Fitting a nanobody to a medusavirus phosphatase

The target was the dual specificity phosphatase of Acanthamoeba castellanii medusavirus: MADCIADLVAPGLYLGNIKALAALVSCESEEQSSWCVVSVLDDIDRHGLQMPRYVHGHHHITIRDAPGDDLSRHFAHAHEFIKKSLEQDKTVLVHCMAGISRSASIVAAHLMLERKIGRDEALAIVKRARPIAGPNHGFRKQLKELEGLIFAK

The starting nanobody, numbered sequentially along its chain, was: QVQLQESGGGLVQPGGSLRLSCAASGLTSKNYIMSWYRQAPGKERELVATTFSTLTLIQYADSVKGRFTISRDNAKNTVSLQMNSLKPEDTAVYYCNLELLRLFTSTQYWGQGTQVTVSS

All structures and binding outcomes here were predicted by computer, not measured.

Following N31D, the target was predicted to be bound about as well as by the parent, the best design so far. In CDR1, the binder's Asn31 had rested against the target's Ser26, hydrogen bonding to it and to the backbone of Ala22. Aspartate has a similar shape, but it is charged and cannot donate a hydrogen bond. The mutant could not be placed reliably, so the fate of those bonds was unknown, and the parent was kept.

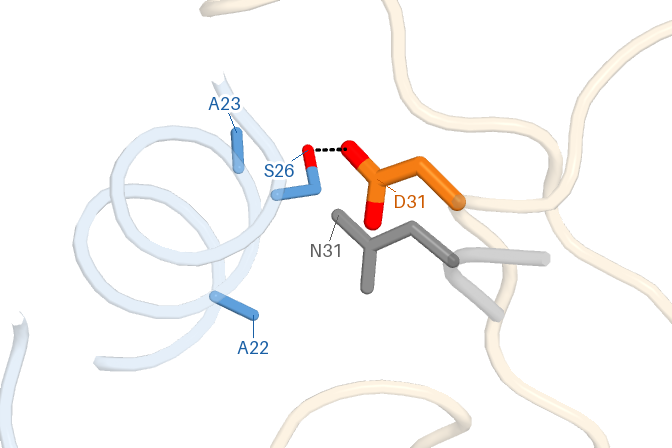
N31D near the target's Ala22, Ala23 and Ser26, with the old side chain in gray, the new one in orange and target residues in blue. Only one of the repeated predictions is pictured each time, with dashes for its possible hydrogen bonds; some don't hold up in repeat predictions, and the text doesn't count them.

Predicted binding after I33K/R102Y/S106H was reduced. The binder's Ile33, in CDR1, had leaned on the target's Lys19, while Arg102 and Ser106 in CDR3 only grazed the target, near Ile5 and Ala23 and near Ala2, Asp3 and Ile5, respectively. A lysine facing another lysine could have been repelled, but with no dependable structure and several replacements at once, the cause stayed open.

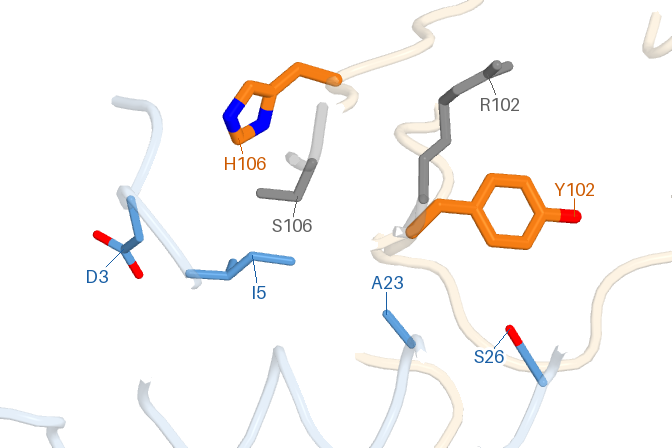
S106H and R102Y with the target's Asp3, Ile5, Ala23 and Ser26.

T54G/L57F/F104A gave a binder predicted to be poorer than the parent. In CDR2, Thr54 had brushed the target's helix at Ala22, Val25 and Ser26, and Leu57 had sat against the target's Ile18 and Met97. In CDR3, Phe104 had covered the target's Ala6, Tyr14 and Trp35. The mutant removed that ring, enlarged position 57 and added a flexible glycine. Its placement was uncertain, and no single replacement could be blamed.

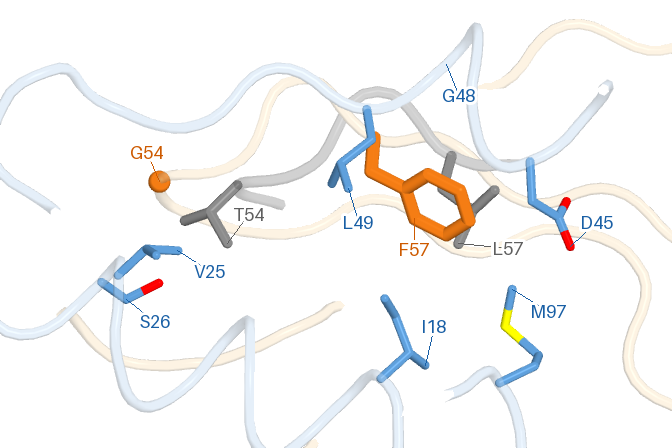
L57F and T54G with target residues including Ile18, Val25, Ser26 and Met97.

The computed effect of F104P on binding was favorable, and this mutant became the parent. Proline gave up the ring's contacts with the target's Tyr14 and Trp35 but stayed against Ala6, and its backbone now hydrogen bonded with the backbone of the target's Ile5 and Ala6. The binder's Leu103 also settled onto the target's Ile5, and Leu101 onto Ala23, whose backbone gained a hydrogen bond from the binder's Asn31. Proline restricts backbone rotation, so it may have held CDR3 in a shape suited to the target's N-terminal strand.

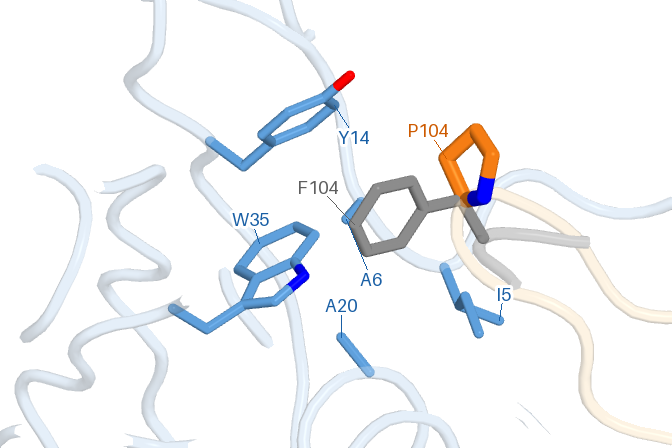
F104P with the target's Ile5, Ala6, Tyr14, Ala20 and Trp35.

With I33F/S106G, the target was expected to be bound far less well than by the parent. The binder's Ile33 had lain against the target's Lys19, and Ser106 had by now formed a backbone hydrogen bond with the target's Asp3. Phenylalanine may have crowded the lysine, or glycine may have loosened the paired backbone. The model offered no trustworthy arrangement to tell these apart.

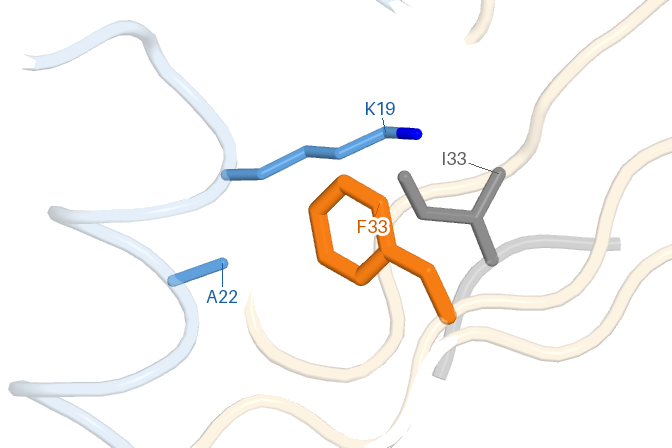
I33F beside the target's Lys19 and Ala22.

Modelled binding after F52Y/E99I/L101I fell sharply. The binder's Phe52, in CDR2, had pressed against the target's Ile18 and Ala22, and Leu101 against Ala22 and Ala23. Glu99, in CDR3, had formed a salt bridge with the target's Lys19, although it also lay near the like-charged Asp3. Isoleucine could not keep that bridge, a plausible cost. However, a new hydroxyl at 52 and altered branching at 101 might also have disturbed the fit to the helix, and the complex was too uncertain to say.

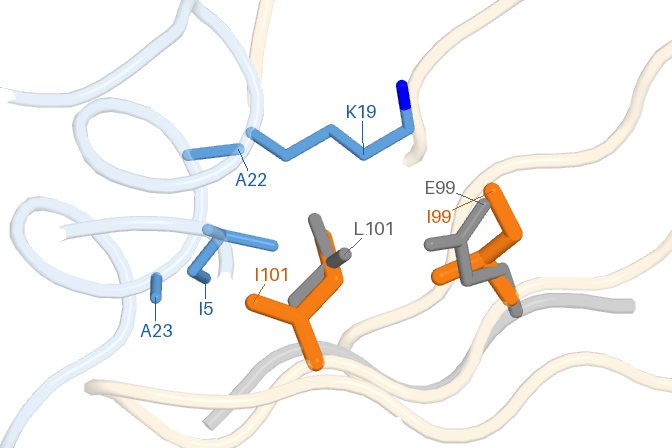
L101I and E99I with the target's Ile5, Lys19, Ala22 and Ala23.

L101M alone made for a weaker predicted binder than the parent. The longer methionine kept leucine's contacts with the target's Ala22 and Ala23 and reached Ile5 and Lys19 as well, while the binder's Pro104 picked up the target's Tyr14. These added contacts did not explain the loss. Perhaps the more flexible side chain paid a higher price to be held still.

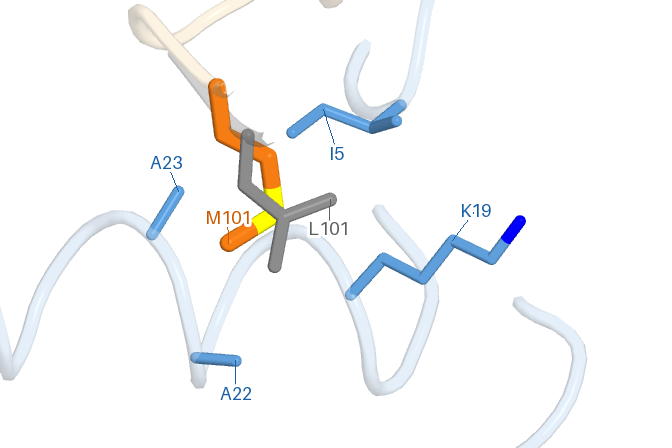
L101M among the target's Ile5, Lys19, Ala22 and Ala23.

The predicted effect of L101M/T105N was strongly detrimental. In the parent, Leu101 had met the target's helix alanines and Thr105 had rested on the target's Cys4, but the mutant had no well-defined position. Since L101M alone had cost less, T105N probably added to the damage, at least in this pairing. Threonine favors an extended backbone more than asparagine does, which could matter alongside a strand.

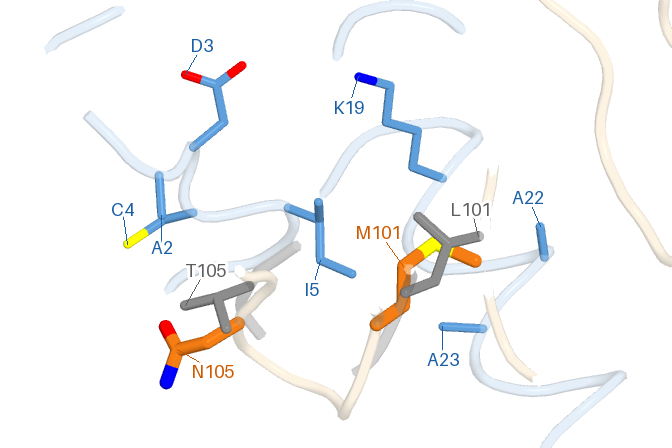
L101M and T105N with target residues including Cys4, Ile5, Ala22 and Ala23.

Following I33V/T56P, the target was predicted to be bound better, and both replacements were carried forward. The binder's shorter Val33 drew back to a light touch on the target's Lys19, which Leu101 now contacted. In CDR2, Thr56 had only skimmed the target's Gly48, whereas Pro56 sat against Leu49. The binder's Pro104 also gained the target's Tyr14, while Leu55 lost Val25. A stiffer CDR2 with a new nonpolar contact could explain the gain, though neither replacement was tested alone.

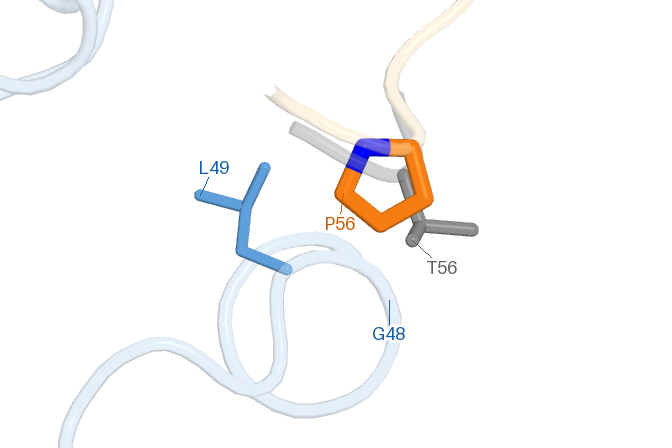
T56P next to the target's Gly48 and Leu49.

Computed binding after L55K dropped steeply. The binder's Leu55 had nestled among the target's Ile18, Ala22 and Leu49, but lysine left this patch and merely brushed Val25. Other contacts went with it: the binder's Phe52 lost the target's Ile18, Pro56 lost Leu49, and Leu101 lost Lys19. Burying a charge among nonpolar groups is costly, and the wider losses suggested that leucine had anchored its neighbors too.

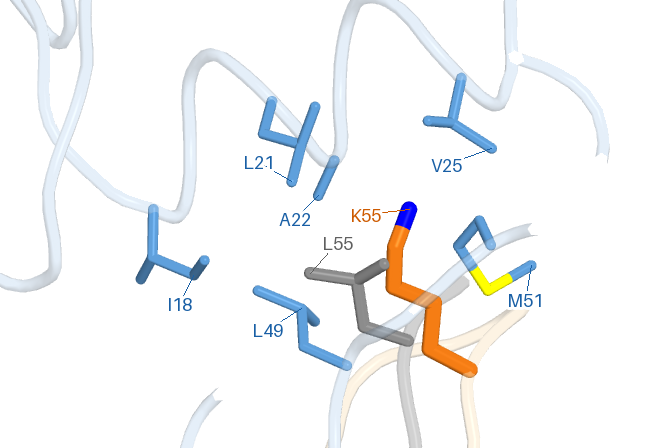
L55K with target residues including Ile18, Ala22, Val25 and Leu49.

N31L/S106R yielded a binder predicted to be much poorer than the parent. The binder's Leu31 still touched the target's Ser26 but lacked asparagine's hydrogen bond to it. Ser106 had made only glancing contacts in this parent, whereas Arg106 lay against the target's Asp3 and Ile5 and formed both a backbone hydrogen bond and a salt bridge with Asp3. It also came close to the target's positive Lys19. Repulsion there may have outweighed the new bridge, although the leucine could have contributed.

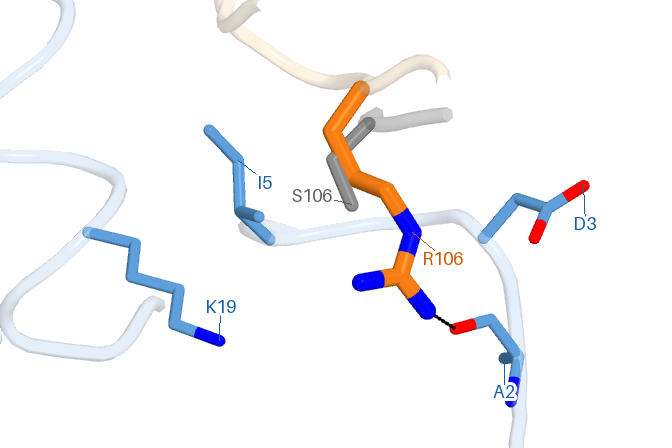
S106R with the target's Ala2, Asp3, Ile5 and Lys19.

The modelled effect of T54I/T105Y was neutral, so the parent stayed. The binder's Thr54 had rested on the target's Ser26, while isoleucine only grazed Val25 and Ser26. Tyr105 spread along the target's Ala2, Asp3 and Cys4, where threonine had been making little contact, and the binder's Asn31 regained its hydrogen bond to the Ala22 backbone. Gains and losses may have cancelled, or neither replacement mattered much.

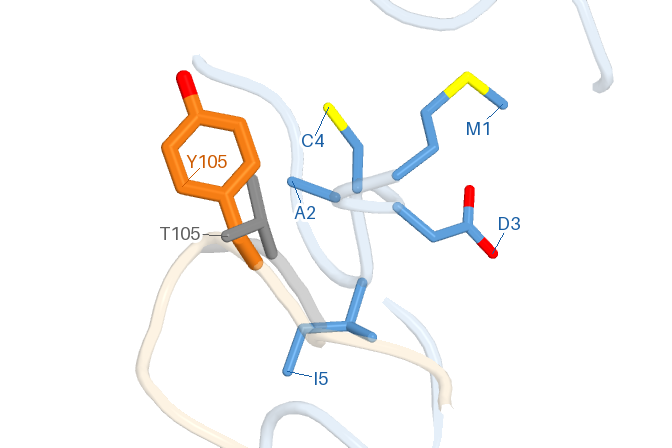
T105Y along the target's Met1 to Ile5.

With N31V/L100V/Q108N, the target was expected to be bound better, and this mutant became the parent. The binder's Val31 kept the contact with the target's Ser26 without the hydrogen bond, and position 100 in CDR3 had no lasting contact before or after. Further along CDR3, Gln108 had not engaged the target steadily, but Asn108 bonded backbone to backbone with the target's Met1 and hydrogen bonded to Asp3. The binder's Thr105 returned to the target's Cys4, while Leu57 lost Leu49. Longer pairing with the strand was an appealing explanation, but Q108N was never isolated.

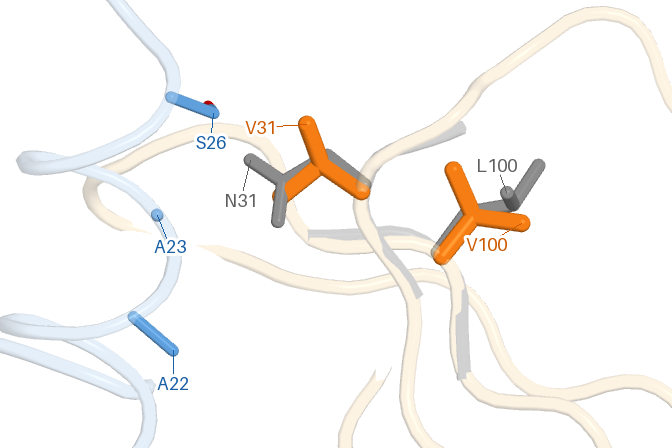
N31V and L100V with the target's Ala22, Ala23 and Ser26.

Predicted binding after V33T/L57N declined. The binder's Thr33 met the target's Lys19 more fully than valine had, and Asn57 traded leucine's contact with the target's Ile18 for a hydrogen bond to the Asp45 backbone. The binder's Val31 and Gln59 gained contacts with the target's Ala23 and Met97, respectively. The new hydrogen bond may not have repaid the lost nonpolar cover, though V33T could have shared the cost.

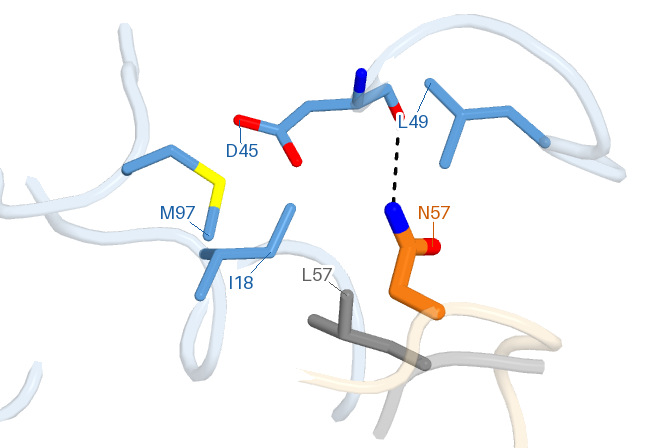
L57N with the target's Ile18, Asp45, Leu49 and Met97.

P104I produced a far weaker predicted binder than the parent. Isoleucine kept the backbone hydrogen bonds with the target's Ile5 and Ala6 and touched both Ala6 and Tyr14, but the binder's neighboring Leu103 lost its hold on the target's Ile5 and Ala20. Since phenylalanine had also fared worse than proline here, proline's value seemed to lie in shaping the loop and seating Leu103.

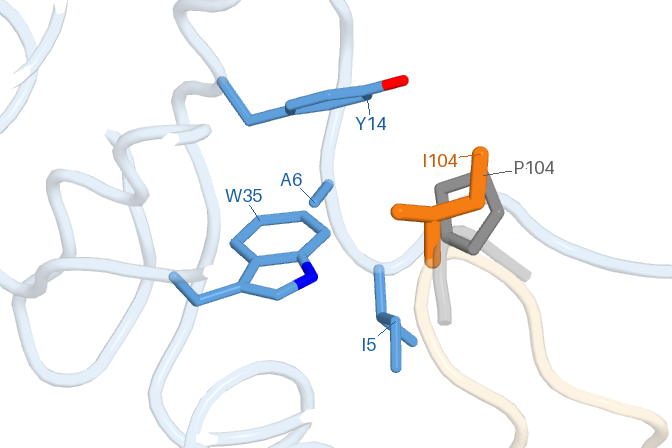
P104I with the target's Ile5, Ala6, Tyr14 and Trp35.

The best design overall carried N31V/I33V/T56P/L100V/F104P/Q108N, had a confidently modelled interface and was predicted to bind far better than the start: QVQLQESGGGLVQPGGSLRLSCAASGLTSKVYVMSWYRQAPGKERELVATTFSTLPLIQYADSVKGRFTISRDNAKNTVSLQMNSLKPEDTAVYYCNLEVLRLPTSTNYWGQGTQVTVSS

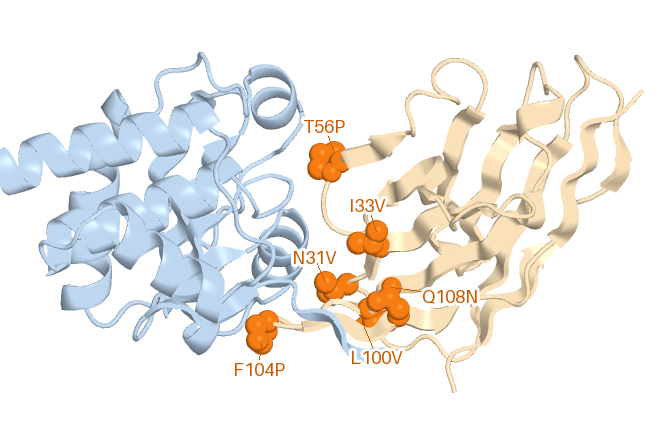
The final complex, with the target in pale blue, the binder in pale orange and side chains that differ from the start as orange spheres.

The predictions favored a CDR3 that paired its backbone with the target's N-terminal strand, through Pro104 at the target's Ile5 and Ala6, Ser106 at Asp3 and Asn108 at Met1. Proline at 104 had the clearest support, with the binder's Leu103 beside it tucked against the target's Ile5, Ala20, Leu24 and Trp35.

Along the target's helix from Ile18 to Ala23, they favored nonpolar side chains: the binder's Phe52, Leu55, Leu57 and Leu101, with Pro56 near the target's Gly48 and Leu49. The binder's Glu99 supplied a negative partner for the target's Lys19, and small valines served at 31 and 33.

The clearest things to avoid were lysine at binder position 55, methionine at 101 and isoleucine in place of Pro104. Mutants with several replacements also argued, less firmly, against bulk or positive charge near the target's Lys19, glycine at binder position 106, and asparagine at 57 or 105. Extra contacts alone did not reliably improve predicted binding.